The target is a putative globin from Ixodes scapularis.

Target sequence: MSWLFGSASADMPSTKTGLTTSDKCAIKDTWTMFRRETRTNALSLFVALFSRYPEYQKMFPNFADVALKDMMQCPSLTAHALTVIYALASIIESIDDENTMVELIKKNIRNHVRRSVTPEHFVNINNLLIEVMQVKLRSRMTASVIVSWKKFFAMHDAVTRQTYDEFRAQSAVERAAGTSNSGV

Starting nanobody, numbered sequentially along the chain: QVQLVESGGGLVQAGGSLRLSCAASGFRFGVWRMEWYRQAPGKEREGVAYIGGRGHGTRYADSVKGRFTISRDNAKNTVYLQMNSLKPEDTAVYYCNVYVFEPGVPEGDYWGQGTQVTVSA

Backbone model:
């Protein structure tokens, strides 16, 4: 066997994201399994979120008072949960086009900067998603797969914080320039 | 296996007080939100109060605000419902409830068997 072929197969981390080809495959494969029951798994994420962080539920007037037992039958929560999962799906399904993937993350975060949602909220939600996947996928969530997901969410957190910093800098410029709004 | 066992129910006159307990086992108690429900004869089961696992986020049904207090003791894996100024309309079977979502425990809500509270006029 030629030694040239063995050395050419090294799996190097992306300079942009830190993800290897193996990481991307693990993420795509387990995400595909998780999506088989999208509605149920999206709702399970929000039940876990509002059990762990009940104060987060109050940020959503349309379902602030819904009991955990009733959440699986709540249409407004279902619609929101599906929206969140589909937004994340668009990000993950672009994982092989890292420039597009990063722009999808930024776009999602810009929709949240005006809602008093913080980067720490995303970290907590993302950590719970890994826990939900461990429960739903059981032995398919191996230690190495969990590491791959943690690397993915570390990249997501970095992009999130960059996007928040950009928003804060733009707001400071707008305040320093005044808000004369002569263009009404 | 998840178990919830309510106790402290009984017969009491209007204006009286009772303290309900729910002893929990089989899951990480201090992580998960605990809830009290009640079901009066001929009525649907309704939420009474809940408390978050981290000690945050209490909430009460309007009909019990100011009279009932939910609390928890994570060292004893127990949630409590202190019921003061009881009224005949508080008569119901009281249930504790938890939705558990963690590795090694089947996902879902779990219910106790309930404890009867009867408030006489």
């Amino acid at each position: 066997m030629s030694w040239l072929f063995g050395s050419a197969s090294a799996d190097m981390p992306s300079t942009k994201t830190g993800l290897t080809t193996s990481d991307k495959c693990a993420i795509k494969d387990t995400w595909t399994m998780f999506r088989r029951e999208t509605r149920t798994n999206a709702l399970s994420l929000f039940v876990a979120l509002f059990s762990r962080y009940p104060e987060y539920q109050k940020m959503f007037p349309n379902f602030a008072d819904v009991a955990l037992k009733d959440m699986m039958q709540c249409p407004s929560l279902t619609a929101h949960a599906l929206t969140v999962i589909y937004a994340l799906a668009s990000i993950i399904e672009s994982i092989d086009d890292e420039n597009t993937m990063v722009e999808l993350i930024k776009k999602n975060i810009r929709n949240h900067v005006r809602r008093s949602v913080t980067p720490e909220h995303f970290v907590n939600i993302n950590n719970l998603l890994i826990e939900v996947m461990q429960v739903k996928l059981r032995s398919r969530m191996t230690a190495s797969v969990i590491v791959s997901w943690k690397k993915f969410f570390a990249m997501h957190d970095a992009v999130t914080r960059q996007t928040y910093d950009e928003f804060r800098a733009q707001s400071a410029v707008e305040r320093a320039a005044g808000t004369s709004n002569s263009g009404v | 296996q998840v178990q919830l066992v309510e106790s402290g129910g009984g017969l009491v006159q209007a204006g009286g007080s009772l303290r309900l307990s729910c002893a929990a086992s089989g899951f990480r108690f201090g992580v998960w939100r605990m809830e009290w429900y009640r079901q009066a004869p001929g009525k649907e089961r309704e939420g009474v109060a809940y408390i978050g696992g981290r000690g945050h986020g209490t909430r009460y049904a309007d009909s019990v605000k100011g009279r009932f207090t939910i609390s928890r003791d994570n060292a004893k894996n127990t949630v409590y419902l202190q019921m003061n100024s009881l009224k005949p309309e508080d008569t119901a079977v009281y249930y504790c409830n938890v939705y558990v979502f963690e590795p090694g425990v089947p996902e879902g809500d779990y219910w106790g068997q309930g404890t009867q509270v009867t408030v006489s006029a």

All structures and binding outcomes here are computed predictions rather than measurements.

## Mutant 1: G52V/R54N

Q: Does G52V/R54N weaken or strengthen the binder's grip on the target?

A: It greatly weakens the predicted grip. In the starting binder's CDR2, Gly52 only grazes target Pro54, while Arg54 forms a salt bridge with target Glu55, rests against Tyr53 and hydrogen-bonds to the backbone of Arg52. The mutant cannot be placed reliably on the target. Asparagine cannot keep the salt bridge and valine may crowd the loop, so either substitution could be responsible. The starting design is kept.

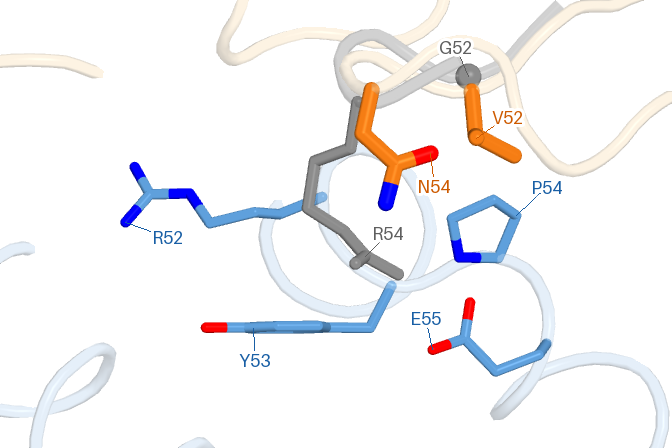
G52V/R54N beside target Arg52, Tyr53, Pro54 and Glu55, with old side chains in gray, new ones in orange and target residues in blue. Each close-up shows one of several predicted models, with close polar atoms joined by dashes; only those that persist from model to model count as bonds in the text.

## Mutant 2: G53D

Q: How does G53D alter the way the binder recognises the target?

A: Predicted recognition worsens sharply. Binder Gly53, in CDR2, makes only glancing contact with target Ser51, and with aspartate there no dependable complex emerges. Glycine allows backbone angles that other residues find costly, so the loop may need that freedom, or it may have no room for a charged group.

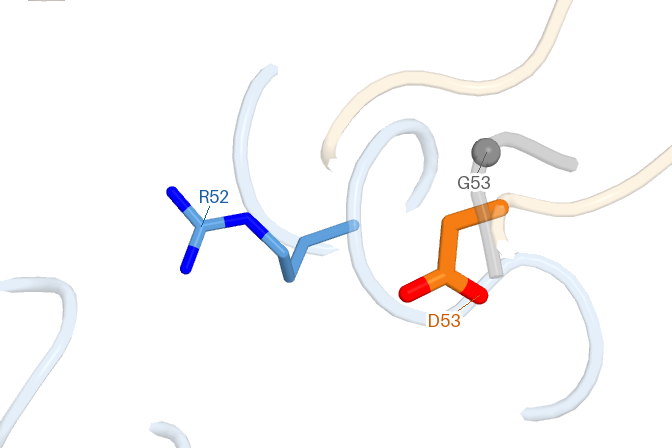
G53D with target Arg52.

## Mutant 3: G52L

Q: How is binding affected by G52L?

A: Very negatively, in the prediction. Leucine replaces the binder glycine that brushes target Pro54, and the binding arrangement becomes uncertain. Binder Arg54 is retained this time, so a change at position 52 is enough to do the damage, perhaps by crowding or reshaping CDR2.

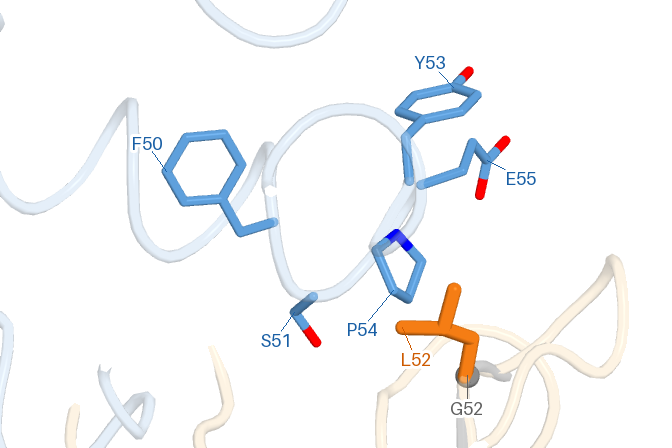
G52L laid onto the earlier design's pose, with target Phe50, Ser51, Tyr53, Pro54 and Glu55.

## Mutant 4: G53E

Q: After G53E, how well does the binder bind?

A: It is expected to bind far less well. Where binder Gly53 lay lightly against target Ser51, glutamate leaves no trustworthy complex to inspect. It reaches farther than aspartate yet also fares badly, which suggests that the trouble is the loss of glycine or the added negative charge.

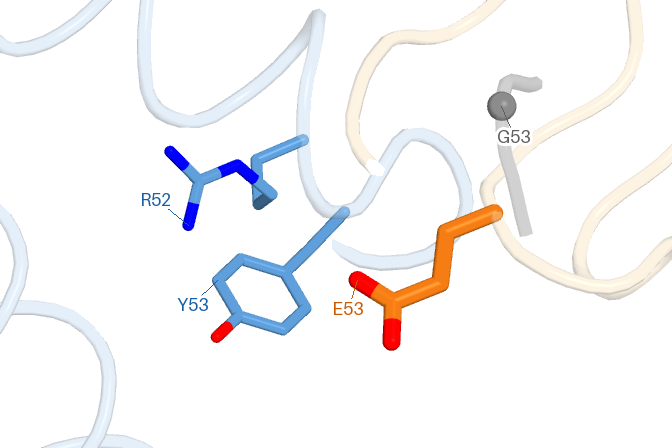
G53E with target Arg52 and Tyr53.

## Mutant 5: Y99W/E107Q

Q: Does Y99W/E107Q loosen or tighten the binder's hold?

A: It tightens the predicted hold, and this mutant becomes the best design so far. In CDR3, binder Trp99 lies against target Val47 as tyrosine did, offering a broader ring to that nonpolar side chain. Binder Gln107 hydrogen-bonds to target Lys136, replacing the salt bridge made by glutamate.

Elsewhere, binder Arg28 gains a salt bridge to target Glu131, though it also nears the positive target Arg52. Binder Arg54 loses its contacts with target Arg52 and Tyr53. This mutant alone cannot show which substitution helps.

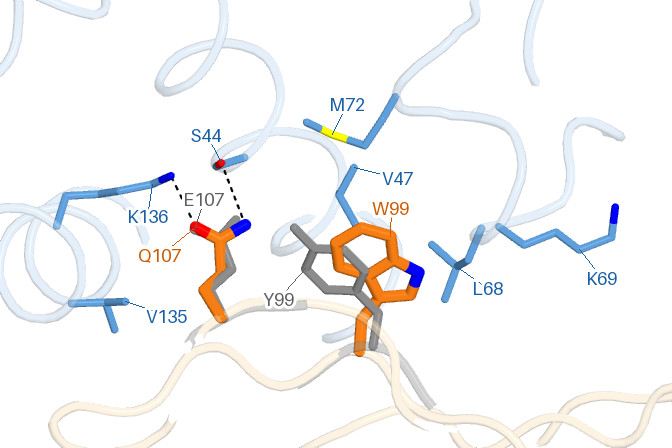
Y99W/E107Q with target Val47, Leu68, Met72, Val135 and Lys136.

## Mutant 6: W99Y

Q: What does W99Y do to recognition of the target?

A: Modelled recognition worsens. The restored binder tyrosine leans on target Leu68 and Lys69, whereas tryptophan met Val47, and the salt bridge from binder Arg28 to target Glu131 disappears. Because binder Gln107 is unchanged, this isolates a benefit of Trp99, whose larger ring probably fills the hydrophobic patch better. Trp99 stays.

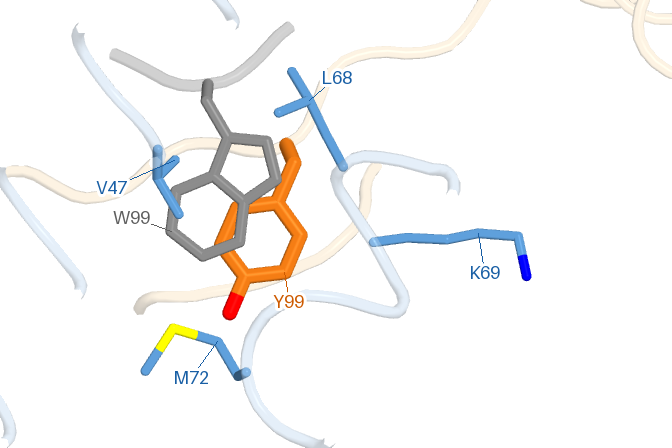
W99Y with target Val47, Leu68, Lys69 and Met72.

## Mutant 7: F101D

Q: How does F101D affect binding?

A: Predicted binding suffers severely. Binder Phe101, in CDR3, covers target Ser44, Val47 and Ala48, a helical surface of small, mostly nonpolar side chains. With aspartate, the binder finds no convincing position. The likely reason is that the ring's coverage is lost, and a carboxylate would have to shed water with no positive partner in that patch.

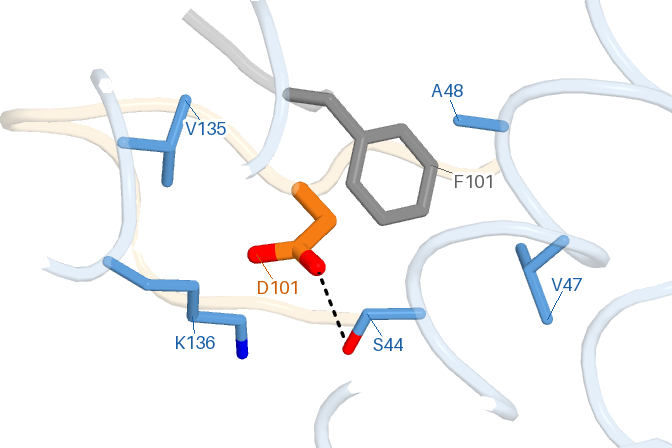
F101D with target Ser44, Val47, Ala48, Val135 and Lys136.

## Mutant 8: V31D/Q107Y

Q: How well does the binder bind with V31D/Q107Y?

A: Much less well, according to the prediction. Binder Asp31, in CDR1, touches target Arg52 as valine did, but gains no salt bridge. Binder Tyr107 keeps the hydrogen bond to target Lys136 and lies against Val135 and Lys136.

The losses appear elsewhere: binder His56 lets go of target Pro54 and its hydrogen bond to Glu55, and binder Tyr37 leaves target Ala67. Binder Arg54 also approaches the like-charged target Arg52. These shifts may explain the decline, but cannot be assigned to either substitution.

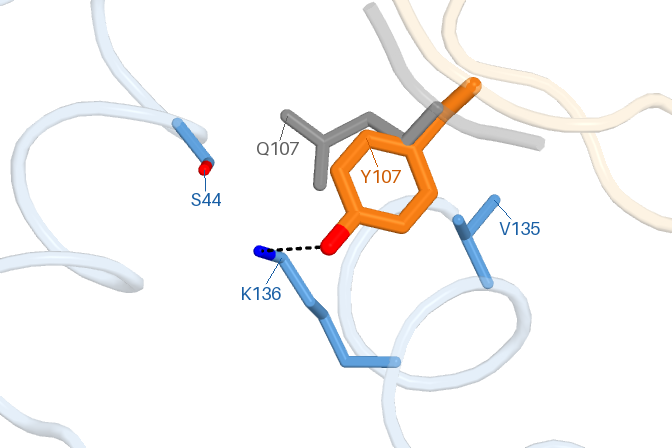
Q107Y with target Ser44, Val135 and Lys136.

## Mutant 9: E102D

Q: Is the grip weaker or stronger after E102D?

A: Stronger, as modelled, and Asp102 joins the best design so far. Both glutamate and aspartate at this CDR3 position merely skim target Val135, so direct contact does not explain the gain. Binder Arg33 adds a backbone hydrogen bond to target Ser51, and binder Arg28 is no longer close to target Arg52. The shorter acid may help indirectly by settling the loop.

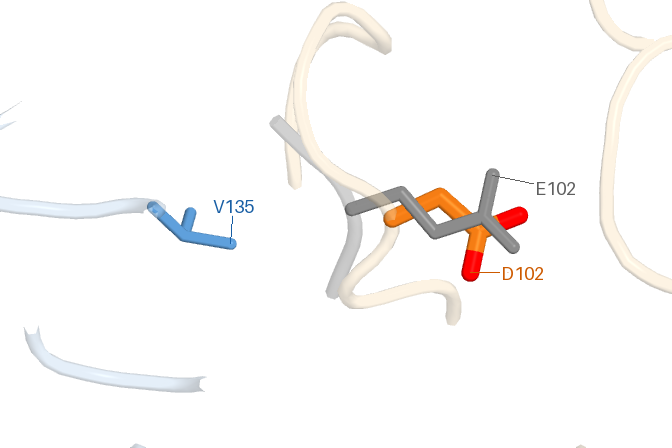
E102D with target Val135.

## Mutant 10: P103R

Q: How does recognition change with P103R?

A: It is predicted to worsen. Binder Pro103, in CDR3, sits against target Val135, whereas arginine only brushes Gln134 and Val135. Nearby, binder Phe101 trades target Val47 for Val132. Proline probably supplies both a compact nonpolar contact and a backbone restraint that flexible arginine lacks.

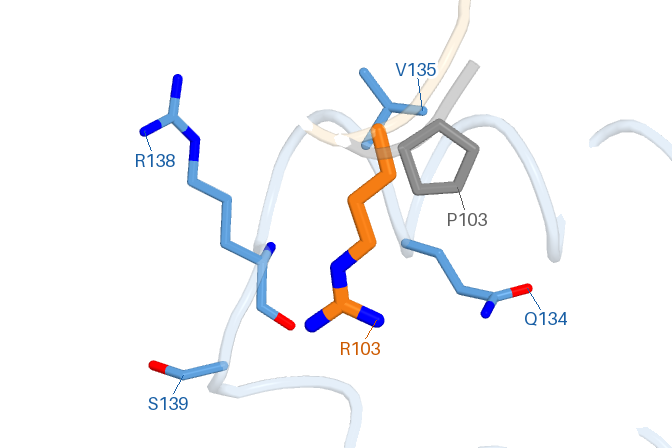
P103R with target Gln134, Val135, Arg138 and Ser139.

## Mutant 11: D102V

Q: What effect does D102V have on binding?

A: A strongly negative one, in the prediction. Valine, like the binder aspartate before it, scarcely reaches target Val135. However, binder Arg28 loses its salt bridge to target Glu131, and binder Gln107 loses contact with target Val135. A branched, nonpolar residue may alter the shape of CDR3 and with it the seating of the binder.

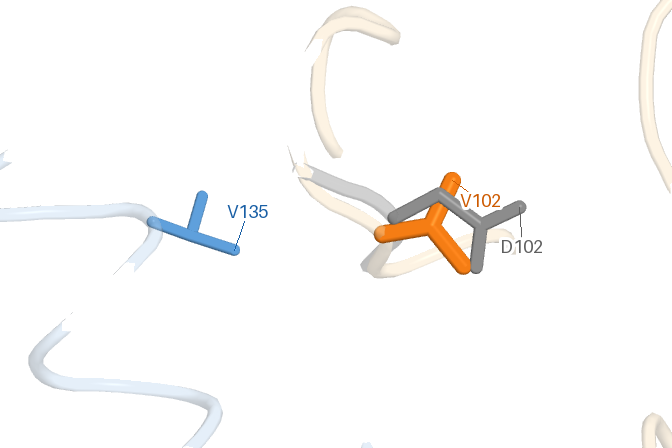
D102V with target Val135.

## Mutant 12: G52R/D102S

Q: After G52R/D102S, how well does the binder hold on?

A: Its computed hold is far poorer. Binder Arg52 goes well beyond glycine's light touch, lying against target Pro54 and forming a salt bridge with Glu55. Meanwhile, binder His56 loses its contacts with target Tyr53, Pro54 and Glu55. Binder Ser102, like aspartate, hardly meets target Val135, although binder Phe101 gains contacts with target Val132, Val135 and Lys136.

The new salt bridge may come at the price of displacing His56, but removing Asp102 could also contribute.

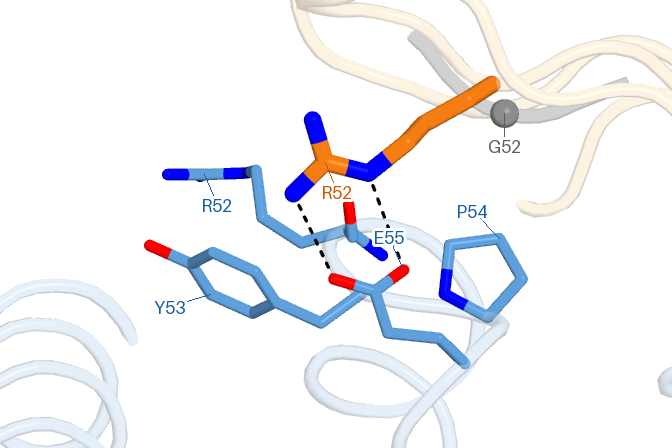
G52R with target Arg52, Tyr53, Pro54 and Glu55.

## Mutant 13: Y50W/F101Y

Q: Does Y50W/F101Y weaken or strengthen the grip?

A: It weakens the modelled grip. Both binder positions keep their partners: Trp50 in CDR2 meets target Pro54, and Tyr101 covers target Ser44, Val47 and Ala48. Binder Trp99 gains a backbone hydrogen bond to target Ser51 but loses target Met72. The contacts give no clear explanation, and either the bulkier ring or the added hydroxyl could be at fault.

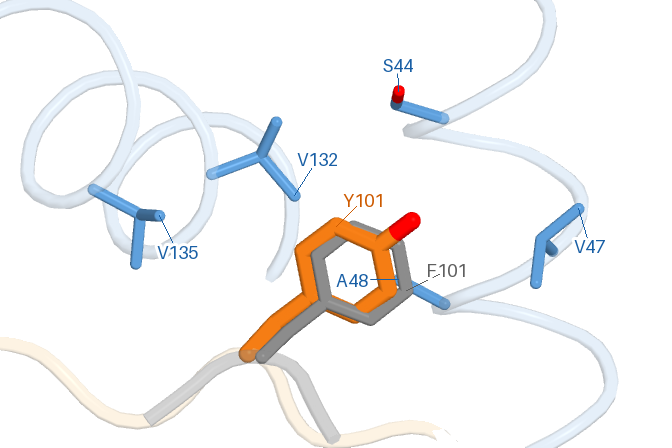
F101Y with target Ser44, Val47, Ala48, Val132 and Val135.

## Mutant 14: G52Y

Q: How does G52Y alter recognition?

A: Predicted recognition becomes much worse. A large ring replaces the binder glycine next to target Pro54, and no reliable complex results. Valine, leucine, arginine and tyrosine at this position all accompany steep declines, leucine and tyrosine on their own. This points to a need for glycine's small size or backbone freedom.

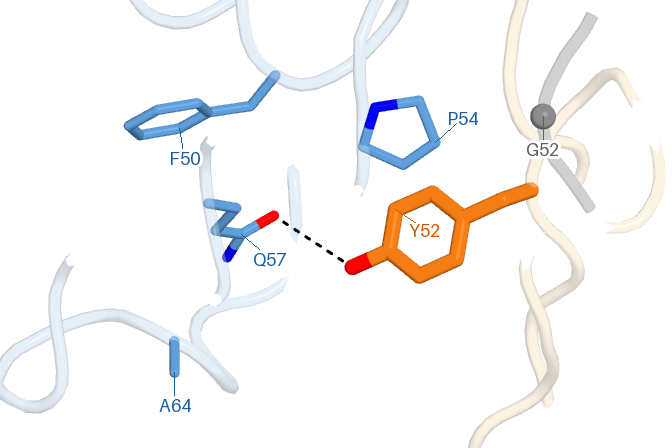
G52Y with target Phe50, Pro54, Gln57 and Ala64.

## Mutant 15: Y50S

Q: How is binding affected by Y50S?

A: Computed binding falls steeply. Binder Tyr50 rests on target Pro54, and the serine mutant has no well-defined placement. Aromatic rings pair well with the ring of proline. Serine retains a hydroxyl but offers little surface, so the missing ring is the likely cause.

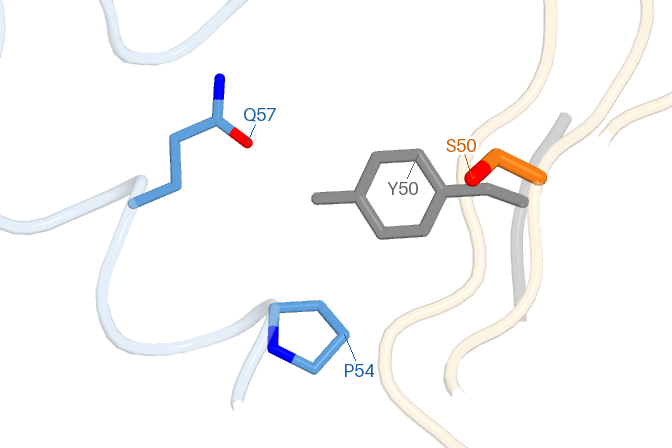
Y50S with target Pro54 and Gln57.

## Mutant 16: V100P

Q: With V100P, how well does the binder bind?

A: It is expected to bind better, and Pro100 is carried into the best design so far. Neither valine nor proline at this CDR3 position makes lasting contact with the target. Around it, binder Pro103 gains target Gln134 and binder Trp32 gains target Leu128. Binder Trp99 forms a backbone hydrogen bond to target Ser51 as binder Arg33 loses one. Proline may hold the loop in a shape that presents its aromatic neighbours well.

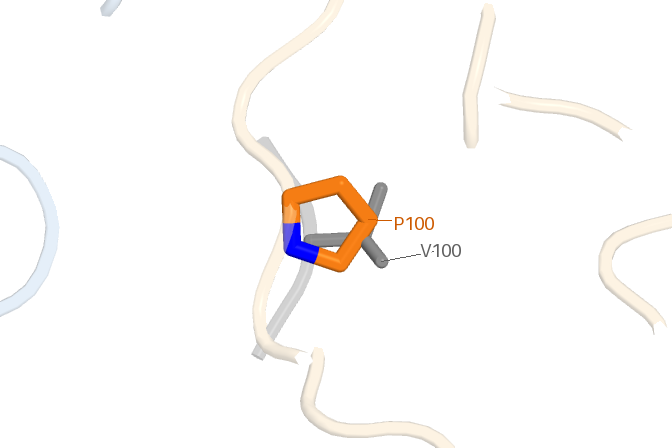
V100P, with no target residue close enough to be drawn.

## Mutant 17: Y50R

Q: Does Y50R loosen or tighten the grip?

A: It loosens the predicted grip greatly. Binder Arg50 hydrogen-bonds to target Gln57 and the backbone of Ala64, but gives up tyrosine's contact with target Pro54. The polar bonds apparently do not compensate. Together with the serine and tryptophan mutants, this suggests that a ring of tyrosine's size suits the site, although tryptophan is only seen alongside another substitution.

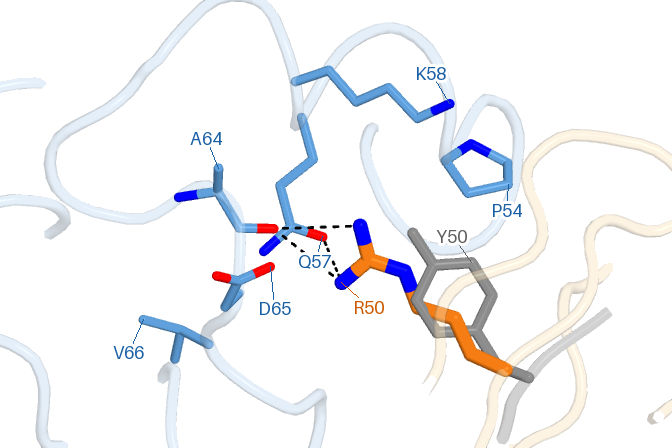
Y50R with target Pro54, Gln57, Lys58, Ala64 and Asp65.

## Mutant 18: D102F

Q: What happens to recognition with D102F?

A: It deteriorates badly in the prediction. Binder Asp102 has only marginal contact with target Val135, yet with phenylalanine the binder cannot be positioned with confidence. As with valine, a nonpolar side chain may disturb a loop shape that the short acid supports.

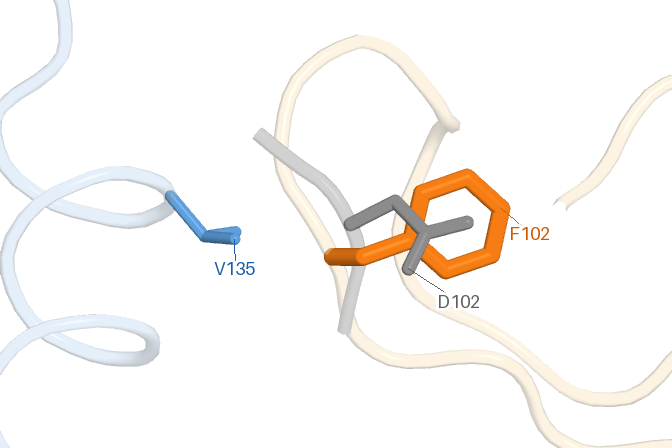
D102F with target Val135.

## The final design

The best design overall carries Y99W/V100P/E102D/E107Q, all in CDR3, and is predicted to bind far better than the starting nanobody.

Final sequence: QVQLVESGGGLVQAGGSLRLSCAASGFRFGVWRMEWYRQAPGKEREGVAYIGGRGHGTRYADSVKGRFTISRDNAKNTVYLQMNSLKPEDTAVYYCNVWPFDPGVPQGDYWGQGTQVTVSA

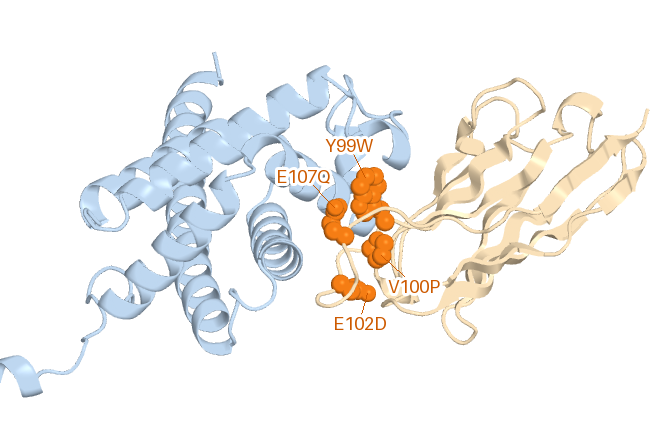
The whole final complex, with the target in pale blue, the binder in pale orange and the side chains that differ from the start as orange spheres.

## What this target wants from a binder

The predictions favor aromatic side chains on the target's nonpolar patches: binder Trp99 against target Val47, Leu68 and Met72, binder Phe101 over target Ser44, Val47 and Ala48, and binder Tyr50 on target Pro54. In the rest of CDR3 they favor Pro100, Asp102 and Pro103, probably in large part for loop shape. Binder Gln107 lies against target Val135 and Lys136, but its own benefit is not isolated.

Polar contacts surround these patches in the modelled complex, although their individual worth is untested. Binder Arg33 hydrogen-bonds to target Phe50, Ser51 and Gln57, and binder His56 to target Arg52 and Glu55. Binder Arg28 and Arg59 form salt bridges with target Glu131 and Asp65, respectively.

The predictions argue against replacing binder Gly52 or Gly53, removing the rings at 50 or 101, putting arginine at 103, or making 102 hydrophobic. They favor preserving the existing fit over adding a salt bridge or hydrogen bond at its expense.